The target is chemotaxis protein CheW from an unclassified Treponema.

Target sequence: MDNGEIGVTDGNQYLTFDIGEERYAVKVASVEVVLEMAAVTRVPKCPPHIRGVINHRGSVVPVVDLRVVFGLEPAELSAGASVIVSQVKFEGEILTAGVLADAVQEVVEIDEGFMEPPPSFGSRMDGKFVQGIGKRGNDFVILLDLESALSAASGAKDRI

Starting nanobody, numbered sequentially rather than by an antibody scheme: QVQLQESGGGLVQAGGSLRLSCTYSGQTDSIRLVGWFRQAPGKERETVATILLGGGITQYADAVKGRFTISRDNAKDTVYLEMNSLKPEDTAVYYCASISISLGGNAKWNWGQGTQVTVSS

Co-folded model of the target and the binder:
């Protein structure tokens, strides 16, 4: 019996969350921990896309406001806001950052048959941060290309 | 190099309850998600419930919502499945599995050996 046939491959489990009015998803393999905003220490004079830092397992990890990376306006955070501590592999290195979310929702399965190519509408994003659009009943979920988003946020195009 | 060990299966009458345990060991810092899966004779393996270890966010199959509860104790490296109001249709081998990050940064599934749950009518 092949253990990969029942949607148990590493590519089909996603964590969903909200940024503004839109629902996003990232692969659960990329999610190290979800923390409350109380863990975030604000740092004066950070670039606009950096909300602050967290101490994660002894390391200083930046908290990224993806609204700013997407070219949207920063917004006041709700009491329910969370930080999704995420890790991605970029050019052989591990990038670690907290992703700011207005609300974290659930873990879901999204199979390839329910994924559509990214559209080119509705934002300044030209598809470089969107892996695809997933369908969940009557709802849509933006499958975030987390590697592209975090590398853009860190200015890591030519990183070490 | 994550190892998973299930326990708590057995025979129970319909309407009864069981608690399954999954203890994980090895490189436990690499584990992102743990879940319970089941396979009845002649059927494909299906997801029962999952929990994201970093935050405790859960997912349930529709067939078990309201009857089963997944939970974790990170201090004991253990995930539980509380199964209530059991039905004969819940009869299956139950597997614990995890999604982990390998040393190379790639996601990998790890599987336990399974524990039999039999619900008699």
């Amino acid at each position: 019996m092949d253990n990969g046939e029942i949607g148990v491959t590493d590519g089909n489990q996603y964590l969903t969350f909200d940024i503004g009015e839109e629902r996003y998803a990232v692969k659960v393999a990329s999610v190290e921990v979800v923390l409350e905003m109380a863990a975030v220490t604000r740092v004066p004079k950070c670039p606009p896309h950096i909300r602050g830092v967290i101490n994660h397992r002894g390391s200083v990890v930046p908290v990224v406001d993806l609204r700013v990376v997407f070219g949207l306006e920063p917004a006041e955070l709700s009491a329910g806001a969370s930080v999704i501590v995420s890790q991605v592999k970029f050019e052989g290195e591990i990038l670690t950052a907290g992703v700011l979310a207005d609300a974290v929702q659930e873990v879901v399965e999204i199979d390839e048959g329910f994924m559509e190519p990214p559209p080119s509408f509705g934002s300044r994003m030209d598809g470089k941060f969107v892996q695809g659009i997933g369908k969940r009943g009557n709802d849509f979920v933006i499958l975030l290309d987390l590697e592209s988003a975090l590398s853009a946020a860190s200015g890591a195009k030519d990183r070490i | 190099q994550v190892q998973l060990q299930e326990s708590g299966g057995g025979l129970v009458q319909a309407g009864g309850s069981l608690r399954l345990s999954c203890t994980y060991s090895g490189q436990t810092d690499s584990i992102r998600l743990v879940g319970w899966f089941r396979q009845a004779p002649g059927k494909e393996r299906e997801t029962v419930a999952t929990i994201l270890l970093g935050g405790g966010i859960t997912q349930y199959a529709d067939a078990v919502k309201g009857r089963f509860t997944i939970s974790r104790d990170n201090a004991k490296d253990t995930v539980y499945l509380e199964m209530n109001s059991l039905k004969p249709e819940d009869t299956a081998v139950y597997y614990c599995a995890s999604i982990s990050i390998s040393l190379g940064g790639n996601a990998k599934w790890n599987w336990g050996q399974g524990t039999q749950v039999t619900v008699s009518s």

All structures and binding outcomes here are computed predictions, and none comes from an experiment.

What does p.Leu52Phe, in the binder's CDR2, do to the starting design?

Result: Predicted binding is much weaker. Leu52 rests against the target's Leu15 and Val28, a hydrophobic surface suited to an aliphatic side chain. With phenylalanine, no reliable binding pose emerges, perhaps because the rigid ring needs more room. The starting design remains the parent sequence, the best so far and the one that receives the next edit.

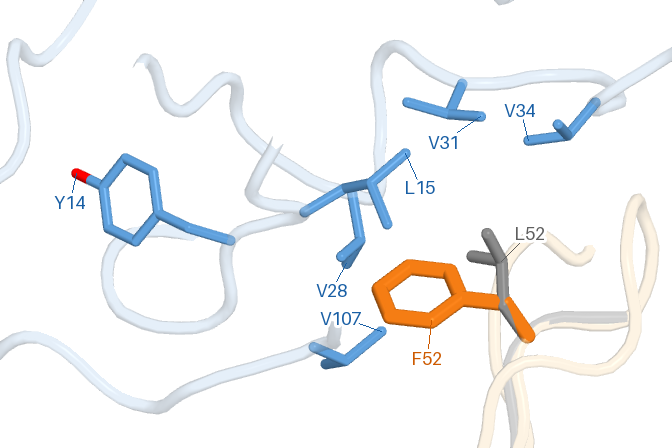
Close-up of p.Leu52Phe on the parent pose near target Leu15 and Val28, with the old side chain gray, the new one orange and target residues blue. Throughout, dashed lines are the polar contacts of just the one model drawn; the discussion ignores those that don't recur across predictions.

How does p.Leu52Phe/p.Gly104Ser fare, pairing that edit with one in CDR3?

Result: The candidate is a far poorer predicted binder. In the parent sequence, the backbone of Gly104 hydrogen-bonds to the target's Lys89, but the candidate has no dependable pose. Phe52 alone already has this effect, so we learn little about serine at 104.

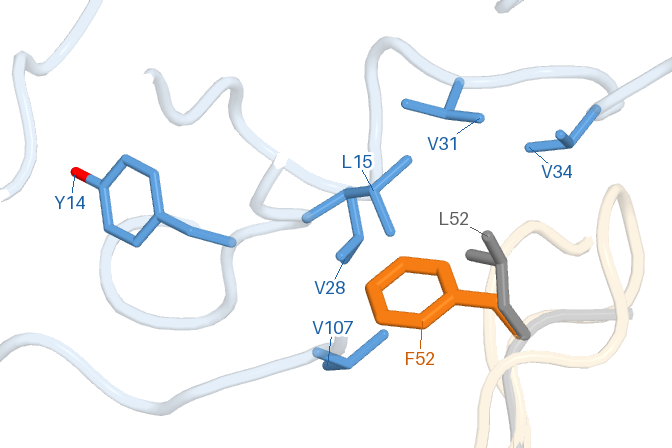
The p.Leu52Phe edit on the parent pose, near target Leu15, Val28 and Val34.

What happens when p.Asn106Asp puts a negative charge in CDR3?

Result: This edit is expected to enhance affinity. Neither asparagine nor aspartate holds a steady target contact here, and the binder's Phe37 and Trp109 lose their packing on target Val8 and Thr9, respectively. The contacts therefore do not explain the gain. The candidate becomes the parent sequence.

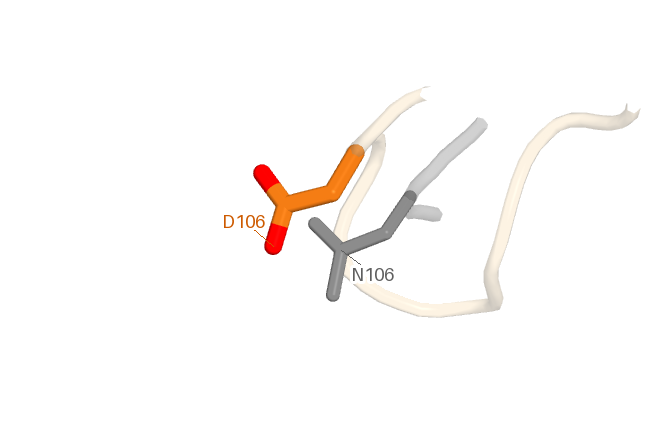
The p.Asn106Asp edit, with no target residue near enough to draw.

How does CDR2 respond to p.Leu52Ser/p.Gln59His?

Result: Predicted binding is far weaker. In the parent sequence, Leu52 covers target Leu15 and Val28 while Gln59 lies against target Val107. The candidate cannot be placed with confidence. A small, polar serine would plausibly leave the hydrophobic patch poorly covered, though histidine may share the blame.

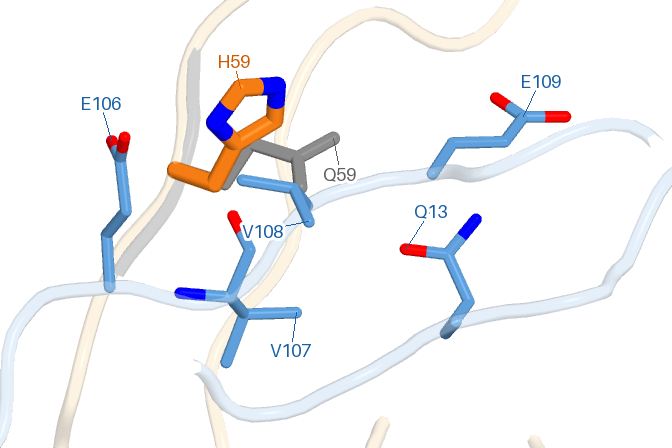
The p.Gln59His edit on the parent pose, near target Glu106, Val107 and Val108.

What comes of p.Asp29Ser/p.Gly105Ser, which places serines in CDR1 and CDR3?

Result: The pair is expected to reduce affinity sharply. Neither Asp29 nor Gly105 of the binder has a stable target contact in the parent sequence, yet the candidate finds no convincing pose. An indirect effect on loop shape is possible, but this pair cannot tell us which edit matters.

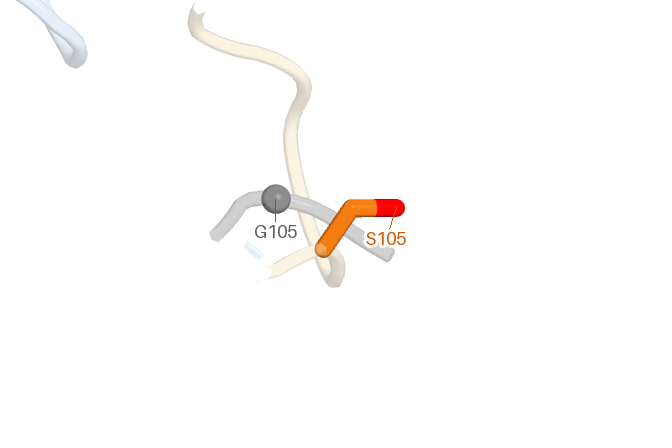
The p.Gly105Ser edit on the parent pose, with no target residue within drawing range.

And what does p.Asp29Ser do by itself?

Result: It makes a much poorer predicted binder. Again the pose is uncertain, so this edit is enough to account for the previous outcome. The contacts offer no reason, although the aspartate might help hold the binder's loops in shape. A residue can evidently matter without steadily touching the target.

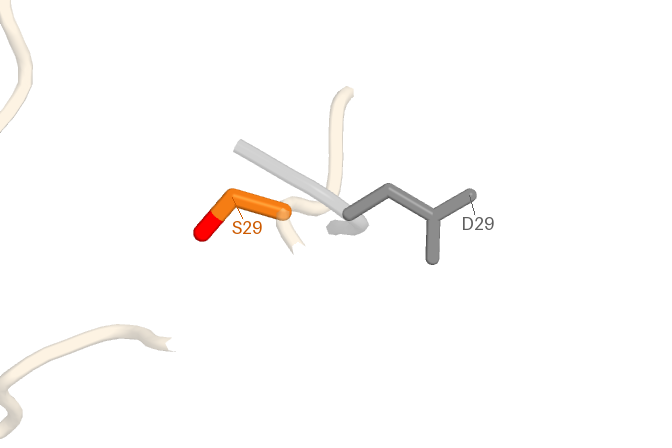
The p.Asp29Ser edit on the parent pose, with no target residue close enough to show.

What is the effect of adding opposite charges to CDR2 with p.Gly54Glu/p.Gln59Arg?

Result: Predicted binding is much weaker. In the parent sequence, Gly54 forms a backbone-to-backbone hydrogen bond with Val34, in a target strand, and Gln59 meets target Val107. No trustworthy pose remains after the edits. Glycine permits close approach and unusual backbone angles that glutamate may not, but the arginine's effect cannot be separated out.

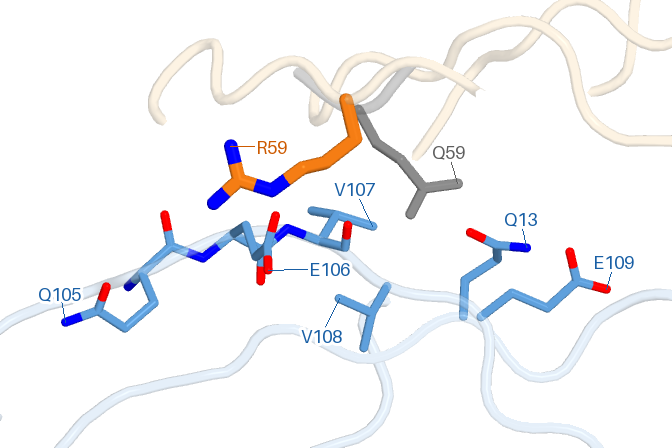
The p.Gln59Arg edit on the parent pose, near target Glu106, Val107 and Glu109.

What follows from p.Leu52Ile, which swaps the side chain for its isomer?

Result: The edit is expected to reduce affinity greatly. Leucine's packing on target Leu15 and Val28 gives way to an unresolved pose. Isoleucine is similarly hydrophobic but branches closer to the backbone. Taken with the phenylalanine and serine candidates, this suggests that the position depends on leucine's particular shape.

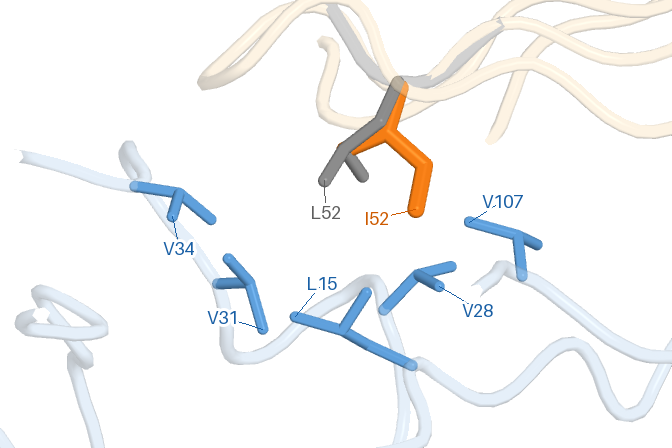
The p.Leu52Ile edit on the parent pose, near target Leu15, Val28 and Val31.

How does p.Gly54Asp perform as a single CDR2 edit?

Result: The candidate is a far poorer predicted binder. It has no reliable pose in which to keep the backbone bond to target Val34. Both acidic replacements tried here could strain the loop or repel the target's nearby Glu32. Since both add bulk and charge together, those explanations remain entangled.

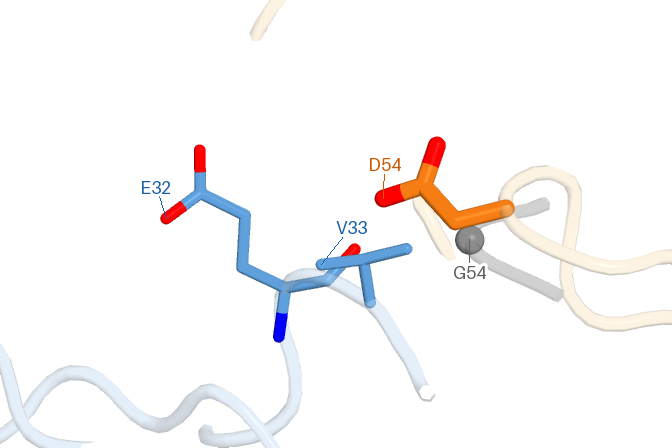
The p.Gly54Asp edit on the parent pose, beside target Glu32 and Val33.

What does p.Arg32Met/p.Gly104Ala, spanning CDR1 and CDR3, bring?

Result: Predicted binding is far weaker. In the parent sequence, Arg32 leans on target Ala29 and hydrogen-bonds to its backbone and to target Gln87, while the Gly104 backbone bonds to target Lys89. The candidate does not settle into a credible pose. Methionine is long and flexible but lacks arginine's hydrogen-bond donors, a plausible cause, although alanine could also disturb CDR3.

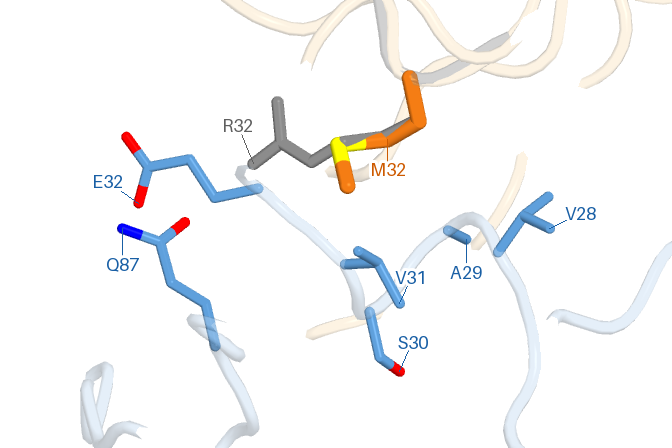
The p.Arg32Met edit on the parent pose, near target Ala29, Glu32 and Gln87.

What about p.Ile99Thr/p.Gly104Ala, both within CDR3?

Result: A large reduction in affinity is expected. Ile99 packs against target Gln13 in the parent sequence, and Gly104 supplies the backbone bond to target Lys89. The candidate's placement is uncertain. Threonine offers less nonpolar surface than isoleucine, but this candidate shares Ala104 with the previous one, so either edit could be responsible.

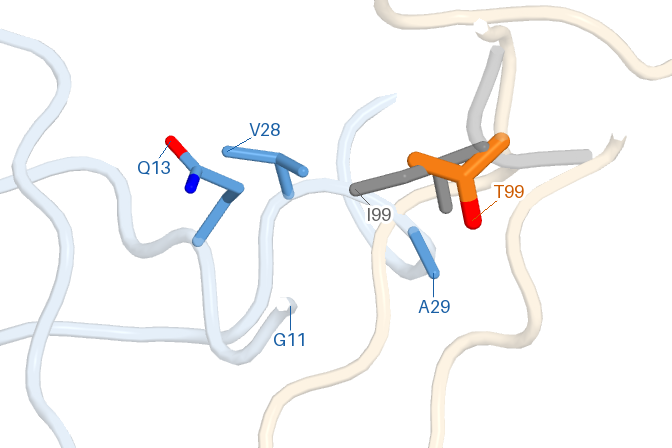
The p.Ile99Thr edit on the parent pose, near target Gln13, Val28 and Ala29.

How do the CDR3 edits p.Ile99Leu/p.Ile101Ser turn out?

Result: The candidate is a better predicted binder. Leu99 keeps the contact with target Gln13, while Ser101 only grazes target Ala29, against which Ile101 had packed. The binder's Ser102 gains a backbone-to-backbone hydrogen bond with that alanine, and its Leu103 now lies against target Gln87 and Val88, although Leu52 loses contact with target Val28. A smaller residue at 101 may let the loop settle differently, but neither edit is tested alone. Both enter the parent sequence.

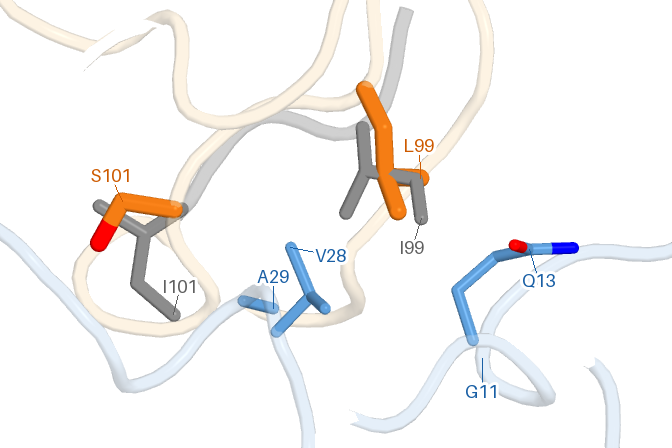
The p.Ile99Leu/p.Ile101Ser edits, near target Gln13, Val28 and Ala29.

What happens to CDR1 under p.Asp29Gly/p.Leu33Pro?

Result: Predicted binding is much weaker. In the current parent sequence, Asp29 forms a salt bridge with target Arg57, and Leu33 nestles against target Gln13, Val28 and Val107. The candidate has no dependable pose. Glycine removes the charge, while proline shortens the hydrophobic reach and constrains the backbone. Either could be costly, and the earlier serine edit also points to a need for aspartate at 29.

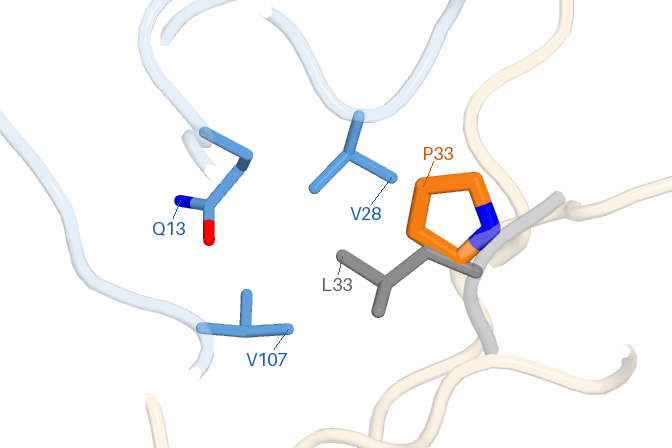
The p.Leu33Pro edit on the parent pose, near target Gln13, Val28 and Val107.

Where does p.Ile57Leu/p.Leu99Ile lead, changing CDR2 and restoring the original residue at 99?

Result: These edits are expected to enhance affinity. The binder's Ile57 had touched target Val34 and Val104, whereas Leu57 rests on target Glu106. Position 99 still meets target Gln13. Nearby, the binder's Gln59 gains packing on Glu106 and a hydrogen bond to the backbone of target Val107. In the framework, Arg45 reaches target Ile6, while CDR3's Trp109 loses contact with target Asp10.

Leucine may seat CDR2 better along this target strand, though the reversal at 99 could contribute. The candidate becomes the parent sequence.

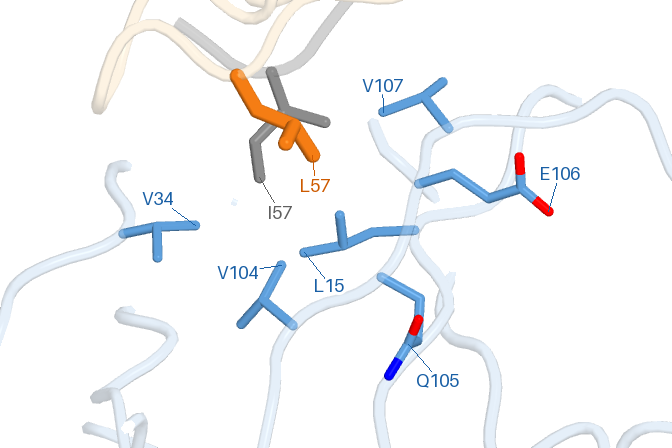
The p.Ile57Leu edit, near target Val34, Val104 and Glu106.

What does p.Gly105Ser do alone in this version of CDR3?

Result: Predicted binding is essentially unchanged. Gly105 brushes target Asn12, Lys27, Ala29 and Ser30, and serine makes no lasting contact. The binder's Arg45 loses target Ile6 and its Gln59 loses target Val107, apparently at little overall cost. The position seems to tolerate a small side chain, but the parent sequence keeps glycine.

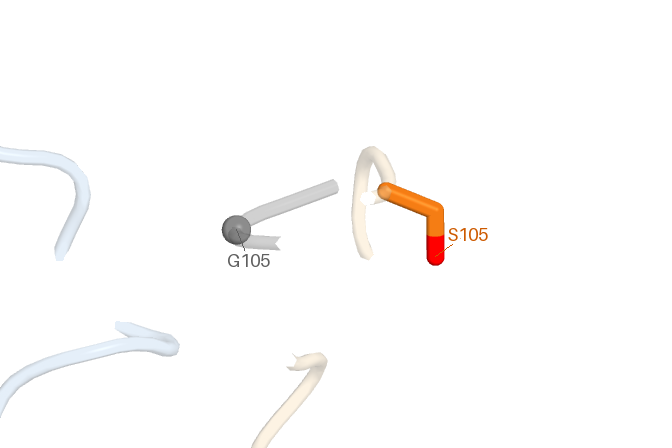
The p.Gly105Ser edit, with the parent binder laid onto the new pose and no target residue near enough to draw.

How do larger side chains in CDR3 fare with p.Leu103Phe/p.Gly104Leu?

Result: This is a poorer predicted binder. Phe103 covers the same target residues as leucine did: Gln87, Val88, Lys89 and Ile94. Gly104 had skimmed target Lys27, while Leu104 finds no steady partner. The binder's Ala107 gains a backbone-to-backbone bond with target Gly11, but Asp106 loses its hydrogen bond to target Asn12 and its salt bridge with Lys27. Gln59 also loses its bond to the target's Val107 backbone. The added bulk may displace these polar contacts, though neither edit can be singled out.

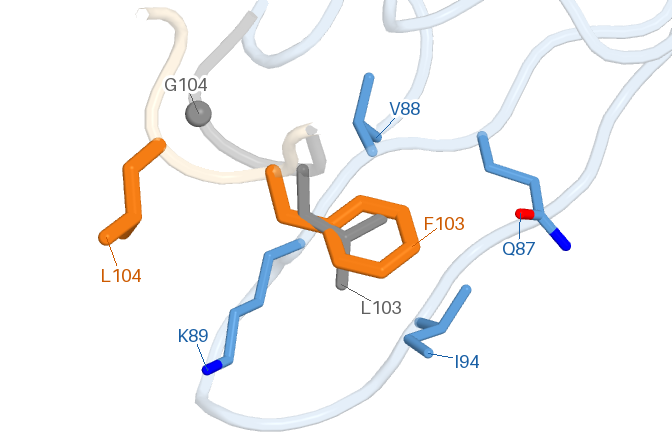
The p.Leu103Phe/p.Gly104Leu edits, near target Gln87, Val88, Lys89 and Ile94.

What results from p.Ala107Val, also in CDR3?

Result: Predicted binding is far weaker. The binder's Ala107 only lightly touches target Asn12 and Ala29. Valine presses on Ala29 more fully, but the pose shifts, separating the binder's Arg45 from target Ile6 and breaking the bond from Asp106 to target Asn12. The branched side chain probably acts as a wedge, showing how a closer local contact can cost the wider interface.

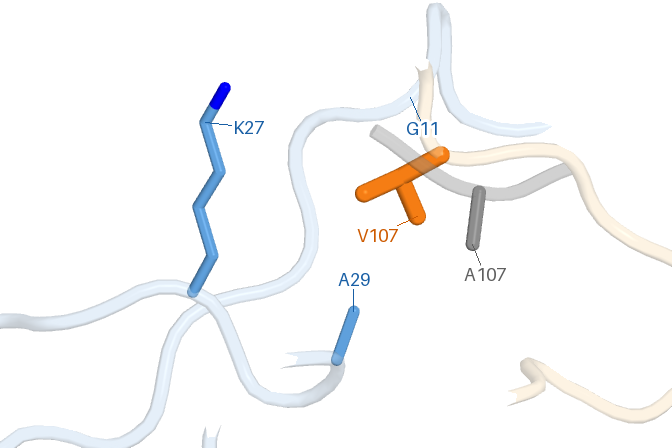
The p.Ala107Val edit, near target Gly11, Lys27 and Ala29.

The best design overall carries p.Ile57Leu/p.Ile101Ser/p.Asn106Asp. It is a far better predicted binder than the starting nanobody, and its interface is modelled with confidence.

Final sequence: QVQLQESGGGLVQAGGSLRLSCTYSGQTDSIRLVGWFRQAPGKERETVATILLGGGLTQYADAVKGRFTISRDNAKDTVYLEMNSLKPEDTAVYYCASISSSLGGDAKWNWGQGTQVTVSS

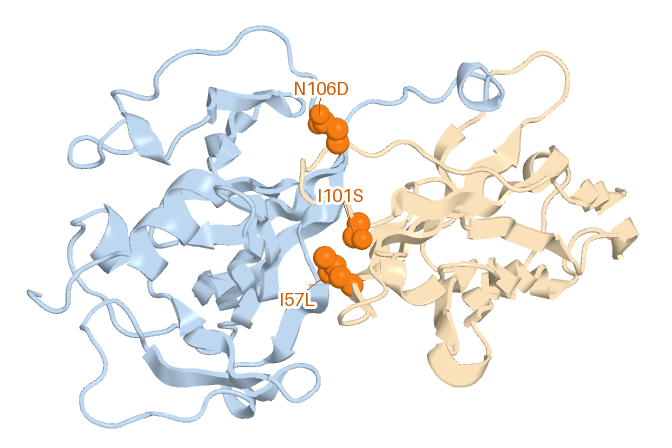
The final complex, with the target pale blue, the binder pale orange and side chains that differ from the start as orange spheres.

The predictions favor aliphatic side chains of the appropriate shape against this target. Binder Leu33 covers target Gln13, Val28 and Val107, Leu57 rests on Glu106, and Leu103 lies across Gln87, Val88, Lys89 and Ile94. Binder position 99 meets target Gln13 with either isoleucine or leucine. The framework contributes through Phe37, Arg45 and Trp111, which gather around target Val8.

The favored polar contacts pair binder Arg32 with target Glu32 and the Val31 backbone, binder Asp106 with target Lys27 and Asn12, and binder Gln59 with the target's Val107 backbone. Binder Gly54 and Ser102 bond backbone to backbone with target Val34 and Ala29, respectively. Small residues appear to suit this close approach, with serine at 101 and alanine at 107.

The predictions also favor keeping binder Leu52 and Asp29, although neither is among the final design's steady contacts. They argue against an acidic residue at 54 and valine at 107. Glycine is the cautious choice at 104, since every candidate that replaces it has weaker predicted binding, though always alongside another edit.